# Fitting a nanobody to a branched-chain amino acid ABC transporter substrate-binding protein

The target, from Bacillota: MSIIETNKIDAMGISKDEEGLILMLADHLDWKNEPEHLTLLQDKINAYLGFIESNQHSDTYPNIVFEYYVIDVRFKYKATENCLKFFEAINTQLREFNIQVVKSED

The starting nanobody: QLQLVESGGGLVQAGGSMRLSCAASGTFDFVPMGWHRQAPGKQRELVARILGALTRYDDSVKGRFTISRDNTKNTVYLQMNSLKVEDTAVYYCAANVIWKTDDYVEIKDYWGQGTQVTVSS

The two are predicted to dock like this:
């Protein structure tokens, strides 16, 4: 995972209901250093918020106005309890803007 | 540490306009910021919030107030037009920063000291 990719996201797509934009974030890090990992994850999520703020998705979907945005974090290593609390805190701040952060584990 | 300093308040006649400023000191990260107000005898209430270009407003101020942000000056503004006596309050700037430690994750709220807005009839 790059800490900073200049306004670049790993992948995006339109939601099944066709009203939302799904932004995928791949997290390949283990949890050996949890505080550092959460800081890097916050920095990456902030970059994704900058992508949303700047409407960069309009380069790909120029005629679509999205009702909501989902940042889908896909963990190689199962998210810790503190990561889940971190997501809860972020989502508390972002839901009023129709943005949420969710996890996926495979 | 983030510190927030409001300015621009004062006395204005009903129907008038005023712009409040909130200068942030320290690192100005990509965080939600906003304005709240507290009228005499009432609870503090949200007026407007901003995250980059994304904005939300309390219904009582929609169409009259505009929140904006100048990242080059680390400053958030509240442009208040068509002011009513009911807008009289202390206005507070706020920022909500997620803080992480080894033991817990929490939201830390930062508030300014407030600036008085008084709308006279």
């Amino acid at each position: 995972m790059s800490i900073i990719e200049t306004n670049k996201i790993d992948a995006m797509g339109i939601s099944k209901d066709e009203e939302g934009l799904i932004l995928m974030l791949a997290d390949h890090l283990d949890w050996k250093n949890e505080p550092e990992h959460l800081t890097l994850l916050q920095d990456k999520i902030n970059a994704y918020l900058g992508f949303i703020e700047s409407n960069q998705h309009s380069d790909t979907y120029p005629n679509i106005v999205f009702e909501y945005y989902v940042i889908d974090v896909r963990f190689k290593y199962k998210a810790t309890e503190n990561c889940l609390k971190f997501f809860e805190a972020i989502n508390t701040q972002l839901r009023e803007f129709n943005i949420q952060v969710v996890k996926s584990e495979d | 540490q983030l510190q927030l300093v409001e300015s621009g308040g004062g006395l204005v006649q009903a129907g008038g306009s005023m712009r409040l400023s909130c200068a942030a000191s320290g690192t100005f990260d990509f965080v939600p910021m906003g304005w709240h107000r507290q009228a005499p005898g009432k609870q503090r209430e949200l007026v407007a919030r901003i995250l980059g270009a994304l904005t939300r407003y309390d219904d009582s101020v929609k169409g009259r107030f505009t929140i904006s942000r100048d990242n080059t000056k680390n400053t958030v503004y509240l442009q208040m037009n068509s002011l009513k006596v009911e807008d009289t309050a202390v206005y507070y700037c706020a920022a909500n920063v997620i803080w992480k430690t080894d033991d817990y994750v929490e939201i830390k709220d930062y508030w300014g000291q407030g600036t008085q807005v008084t709308v006279s009839s």

The site is mostly helical, drawing on target residues from P35 to E53 and from N82 to F97, with I99 on a strand. Numbering runs sequentially along each chain, without an antibody scheme. All structures are modelled and all outcomes predicted, not measured.

Each design changes the best one so far, which I call the template. The starting nanobody has no reliable pose.

## CDR3 and the target's later helical stretch

Binding with Y to G at position 104, in CDR3, is predicted to improve. G104 only grazes target N82, so perhaps losing the ring or gaining backbone freedom lets the loop settle. This becomes the template.

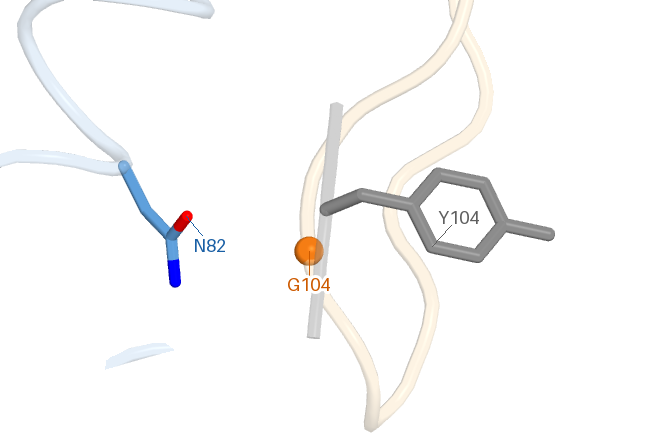
Y to G at position 104, with the old side chain gray, the new residue orange and target N82 blue. In every panel, a dashed line is a polar contact in that particular model; a bond that most other predictions lack is treated as absent in the text.

One would expect I to V at position 98, also in CDR3, to make binding far weaker. I98 lies against target F86, A89, I90 and Q93, whereas the valine design cannot be placed reliably. That largely hydrophobic patch may need isoleucine's extra carbon, and I98 stays.

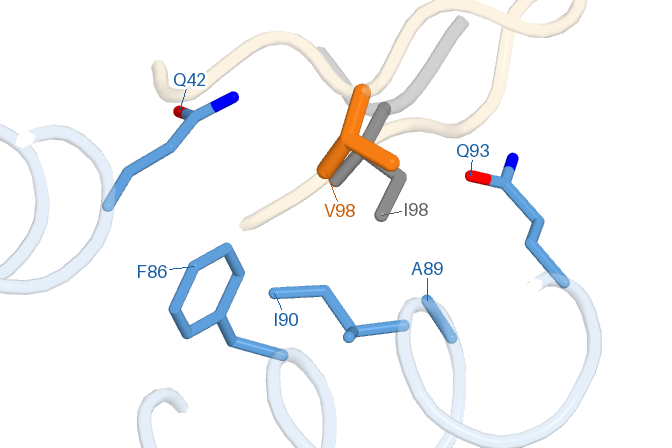
I to V at position 98, with target F86, A89, I90 and Q93.

## CDR2 and the neighbouring loops

A to V at position 53, in CDR2, appears detrimental to predicted binding. A53 rests on target E53 and makes a backbone hydrogen bond to it. With valine the pose is uncertain, so contacts cannot explain the loss. The template stands.

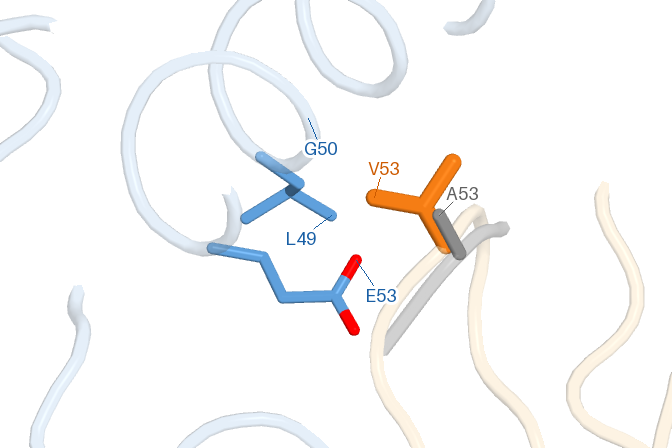
A to V at position 53, the old binder laid onto the new pose, with target L49, G50 and E53.

Changing G to N at position 52 and R to N at position 56 seems to do little to modelled binding. In CDR2, G52 brushes target E53, while N52 hydrogen-bonds to target N46. N56, like the arginine, lies against target E96 and F97 and hydrogen-bonds to E96. Neither change is kept.

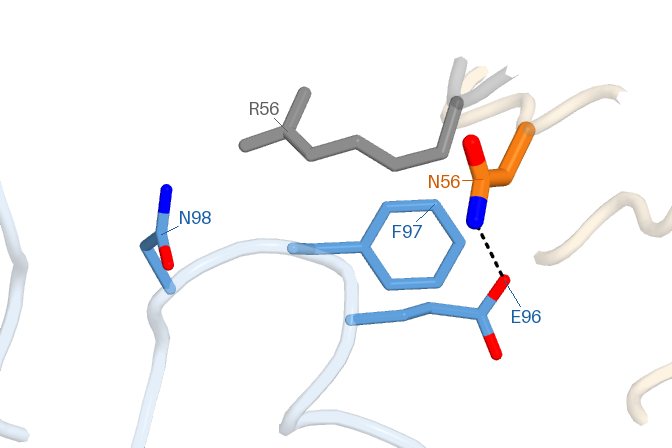
R to N at position 56, with target E96, F97 and N98.

So, V to S at position 31, in CDR1, versus the template: the variant is predicted to bind more weakly. V31 has no persistent target contact, yet serine leaves the pose unresolved. Valine may support the loop's shape, and it stays.

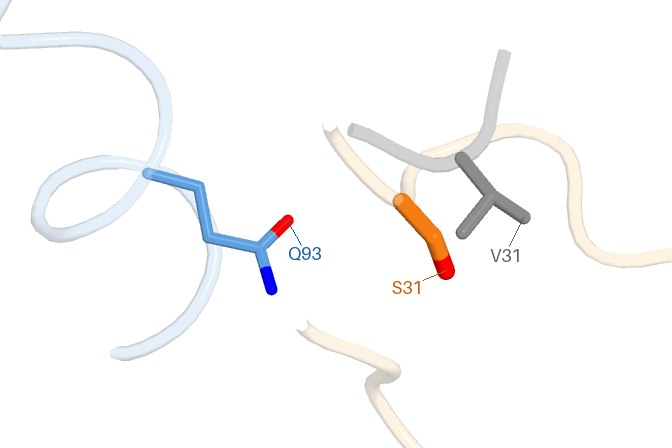
V to S at position 31, with target Q93.

The thing to know about L to F at position 54 with I to V at position 98 is that the pair weakens the computed interaction. Binder L54 normally meets target E53 and F97, and I98 the patch around target F86, but this design has no dependable pose. V98 alone fares worse still, so I would not blame the phenylalanine. Both are dropped.

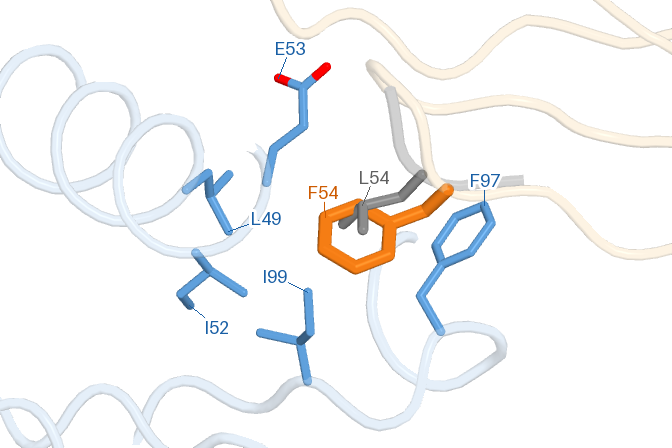
L to F at position 54, with target L49, I52, E53, F97 and I99.

## Around target Q93 and N46

Predicted binding with P to A at position 32, in CDR1, and D to E at position 102, in CDR3, improves greatly. A32 sits on target Q93 as proline did, and E102 just reaches target P35, where aspartate had no lasting contact.

The larger shifts are elsewhere. Binder L51 gains target Q93, and L54 gains target L49 and I99. Binder A53 and N96 lose backbone hydrogen bonds, and I98 leaves target Q93. The loops may be reseating, though neither change can take sole credit. Both enter the template.

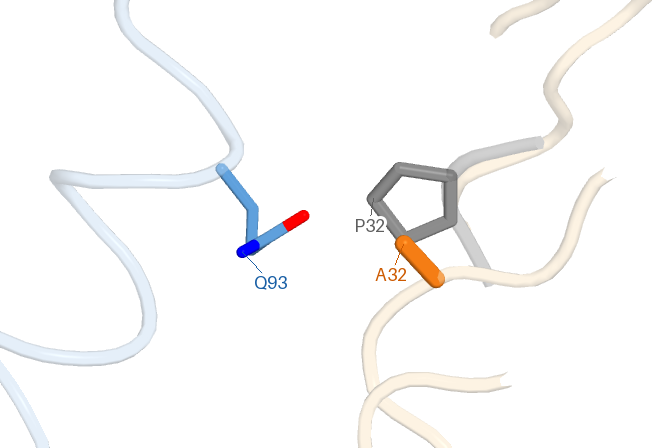
P to A at position 32, with target Q93.

One would expect the design with L to V at position 51 and G to S at position 52 to bind more tightly. V51 keeps target Q93 and trades target L94 for F97. Where glycine skimmed target N46, S52 hydrogen-bonds to it and also touches target L49. A small hydroxyl plausibly suits that amide, although the changes are not separated. Both carry forward, despite binder L54 losing target L49.

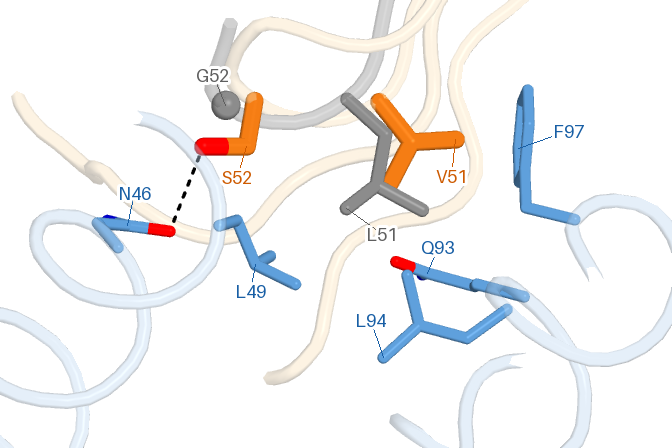
L to V at position 51 and G to S at position 52, with target N46, L49, Q93, L94 and F97.

A to E at position 32 with A to G at position 53 appears inconsequential for predicted binding. E32 still rests on target Q93, G53 nearly loses target E53, and binder R49 gains a hydrogen bond to the Q93 backbone. These may cancel, and the template is unchanged.

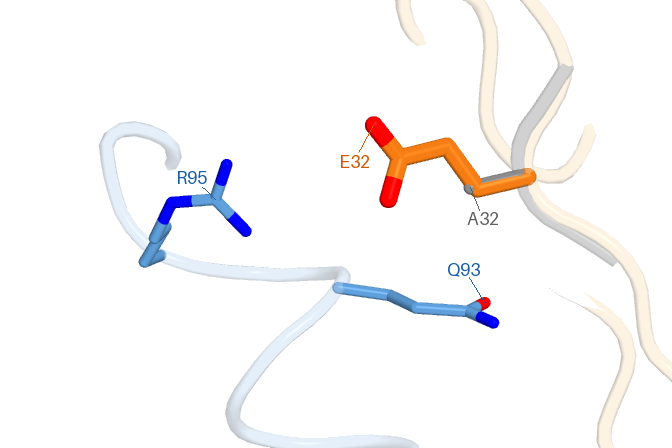
A to E at position 32, with target Q93 and R95.

## Across the face, from target L38 to E96

Changing F to Y at position 30 and V to Q at position 105 seems to hurt modelled binding badly. In CDR1, Y30 keeps target Q42, I90 and Q93, loses L49 and hydrogen-bonds to N46. In CDR3, valine covers target N82, K85 and F86, but glutamine retains only F86. Binder I98 also loses target F86, and K100 loses target L38 and T39. Added polarity at either position may disturb the packing, and the pair is discarded.

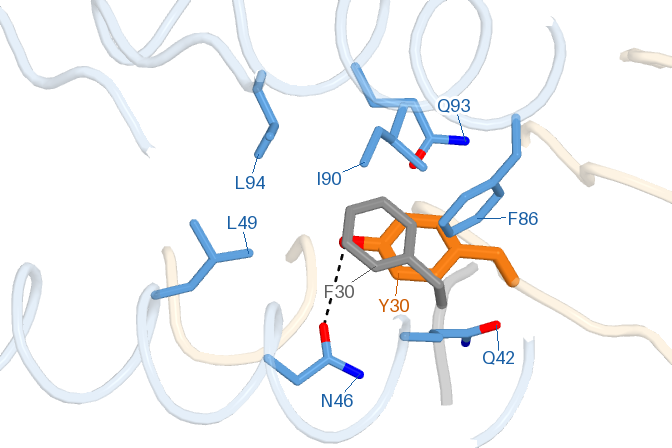
F to Y at position 30, with target Q42, N46, L49, I90 and Q93.

So, R to G at position 56 plus G to A at position 104, versus the template: the variant's predicted binding is weaker. R56 lies on target E96 and F97, with a salt bridge to E96 and a hydrogen bond to its backbone. Glycine hardly reaches either residue. A104 still only grazes target N82, though binder D103 gains a backbone hydrogen bond there. I suspect the lost arginine, but it is not tested alone. Neither change is kept.

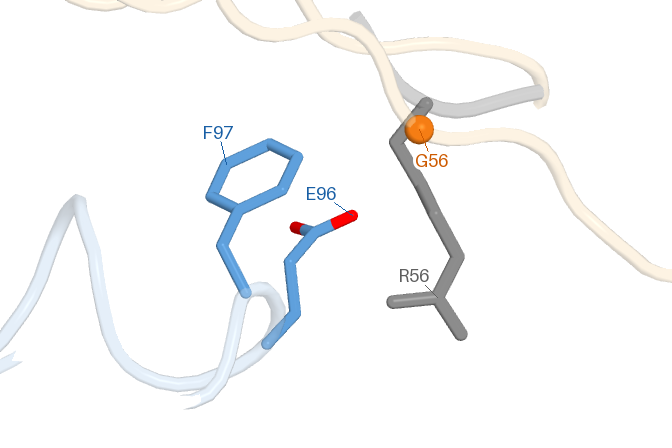
R to G at position 56, with target E96 and F97.

The thing to know about A to V at position 53 with K to I at position 100 is that the pair strengthens the predicted interaction. V53 touches target E53 as alanine did. In CDR3, lysine contacts target L38, T39 and F86 and hydrogen-bonds to Q42, while isoleucine meets an entirely nonpolar set, P35, L38 and F86. Binder D29 gains a backbone hydrogen bond to target Q42, and L54 loses target I99.

The hydrophobic match is a tempting explanation, since V53 alone was unfavourable, but that was on a different template. Both changes carry forward.

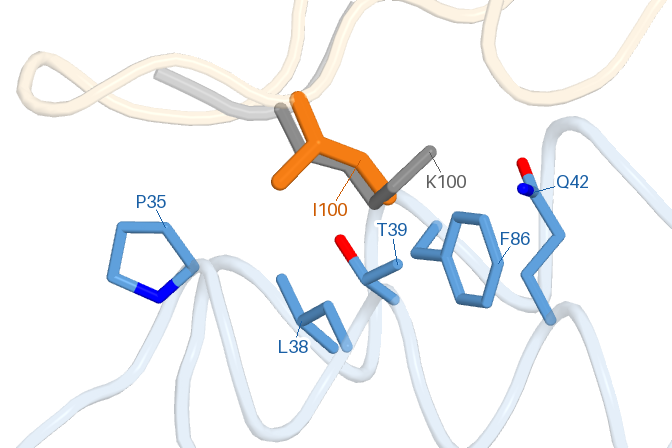
K to I at position 100, with target P35, L38, T39, Q42 and F86.

## Along CDR3 and CDR1

Binding with W to Y at position 99 is predicted to hold. Neither ring at this CDR3 position touches the target consistently, which probably explains the indifference. The template keeps tryptophan.

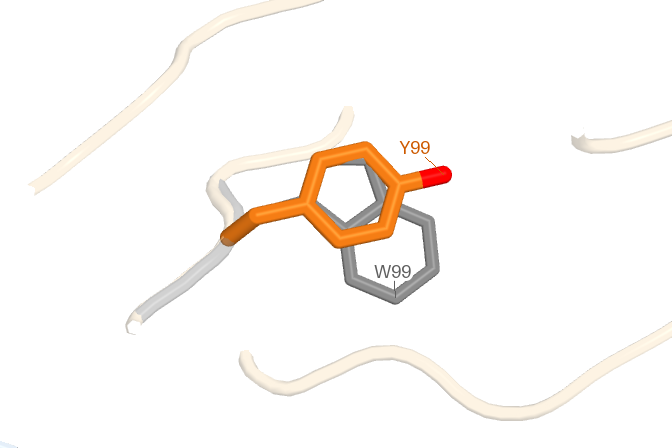
W to Y at position 99, with no target residue near enough to draw.

One would expect the design with F to L at position 28 and I to V at position 107 to bind about as tightly as the template. Position 28, in CDR1, has no stable contact either way. In CDR3, I107 lies on target K85 and A89, while valine merely brushes A89. Neither change is adopted.

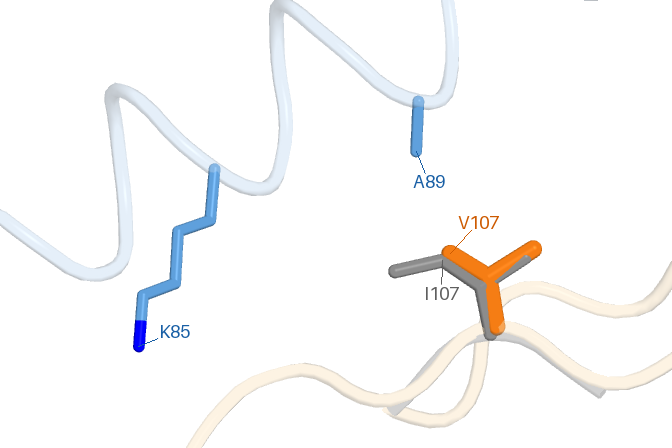
I to V at position 107, with target K85 and A89.

D to L at position 29 with I to N at position 100 appears neutral for computed binding. N100 gives up target L38 and F86 but hydrogen-bonds to the backbone of P35. L29 picks up those same two residues and keeps the backbone bond to target Q42, so CDR1 may be covering what CDR3 vacates. The template stands.

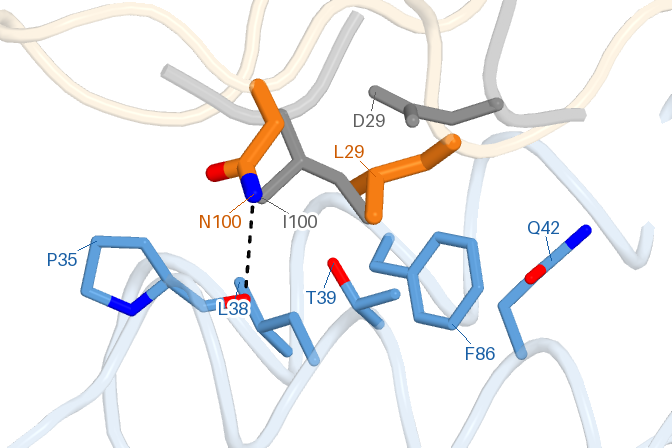
I to N at position 100 and D to L at position 29, with target P35, L38, Q42 and F86.

## The patches around target F97 and F86

Changing L to F at position 54 and V to E at position 105 seems to hurt predicted binding severely. F54 adds target L49, I52 and I99 to leucine's contacts. E105 stays against target K85 and F86 but loses N82 and the backbone hydrogen bond to K85, forming no salt bridge in return. Both polar replacements for V105 accompany large losses, suggesting a nonpolar preference, though neither comes alone. The pair is dropped.

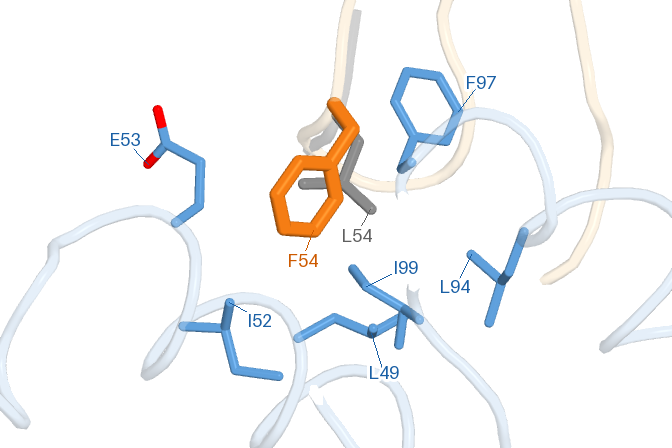
L to F at position 54, with target L49, I52, E53, F97 and I99.

So, I to R at position 98 plus I to T at position 100, versus the template: the variant is expected to bind more weakly. R98 keeps target F86 but leaves A89 and I90 for L38 and a hydrogen bond to Q42. T100 retains only target P35, and binder F30 loses packing against target Q42 and I90. New polar contacts apparently fail to repay the lost packing, so both isoleucines stay.

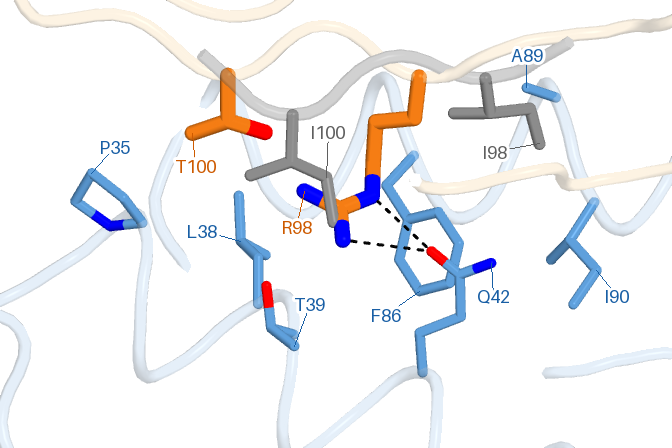
I to R at position 98 and I to T at position 100, with target P35, L38, Q42, F86, A89 and I90.

The thing to know about I to V at position 107 alone is that it leaves the predicted interaction much as it was. Valine again loses target K85 and scarcely reaches A89, so that packing seems to matter little. The template keeps I107.

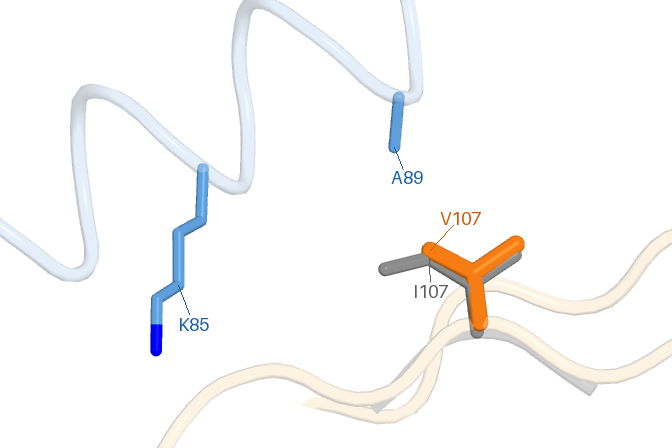
I to V at position 107, with target K85 and A89.

## The whole interface

The best design overall: QLQLVESGGGLVQAGGSMRLSCAASGTFDFVAMGWHRQAPGKQRELVARIVSVLTRYDDSVKGRFTISRDNTKNTVYLQMNSLKVEDTAVYYCAANVIWITEDGVEIKDYWGQGTQVTVSS

It carries A32, V51, S52, V53, I100, E102 and G104, has a confidently modelled interface, and is predicted to bind far better than the start.

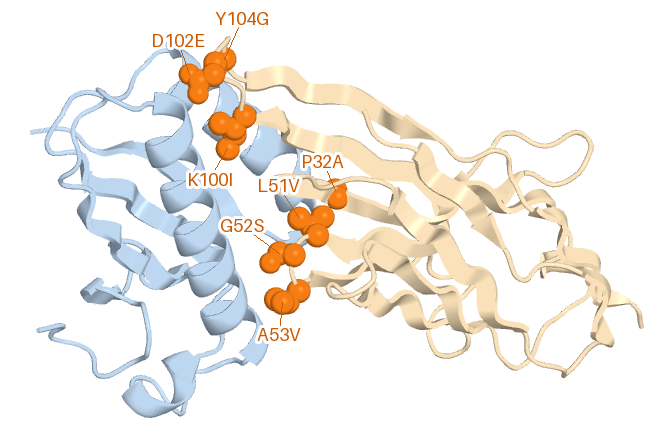
The final complex, target pale blue and binder pale orange, with side chains that differ from the start as orange spheres.

The predictions favor a hydrophobic centre: binder F30 against target I90 and Q93, and aliphatic side chains at 98, 100 and 105 around target F86. In CDR2, they favor V51 and L54 against target F97. Polar partners complete the fit, with binder S52 bonding to target N46, N96 to target Q93, and R49 and R56 to target E96. They also favor glycine at 104 and, as a pair, A32 and E102, perhaps for loop shape.

Binder positions 28, 99 and 107 tolerate conservative changes. The predictions argue against shortening I98 or putting serine at 31 and, from paired changes only, against polar residues at 98 or 105 and glycine at 56. A polar residue at 100 seems acceptable when another hydrophobic side chain covers target L38 and F86.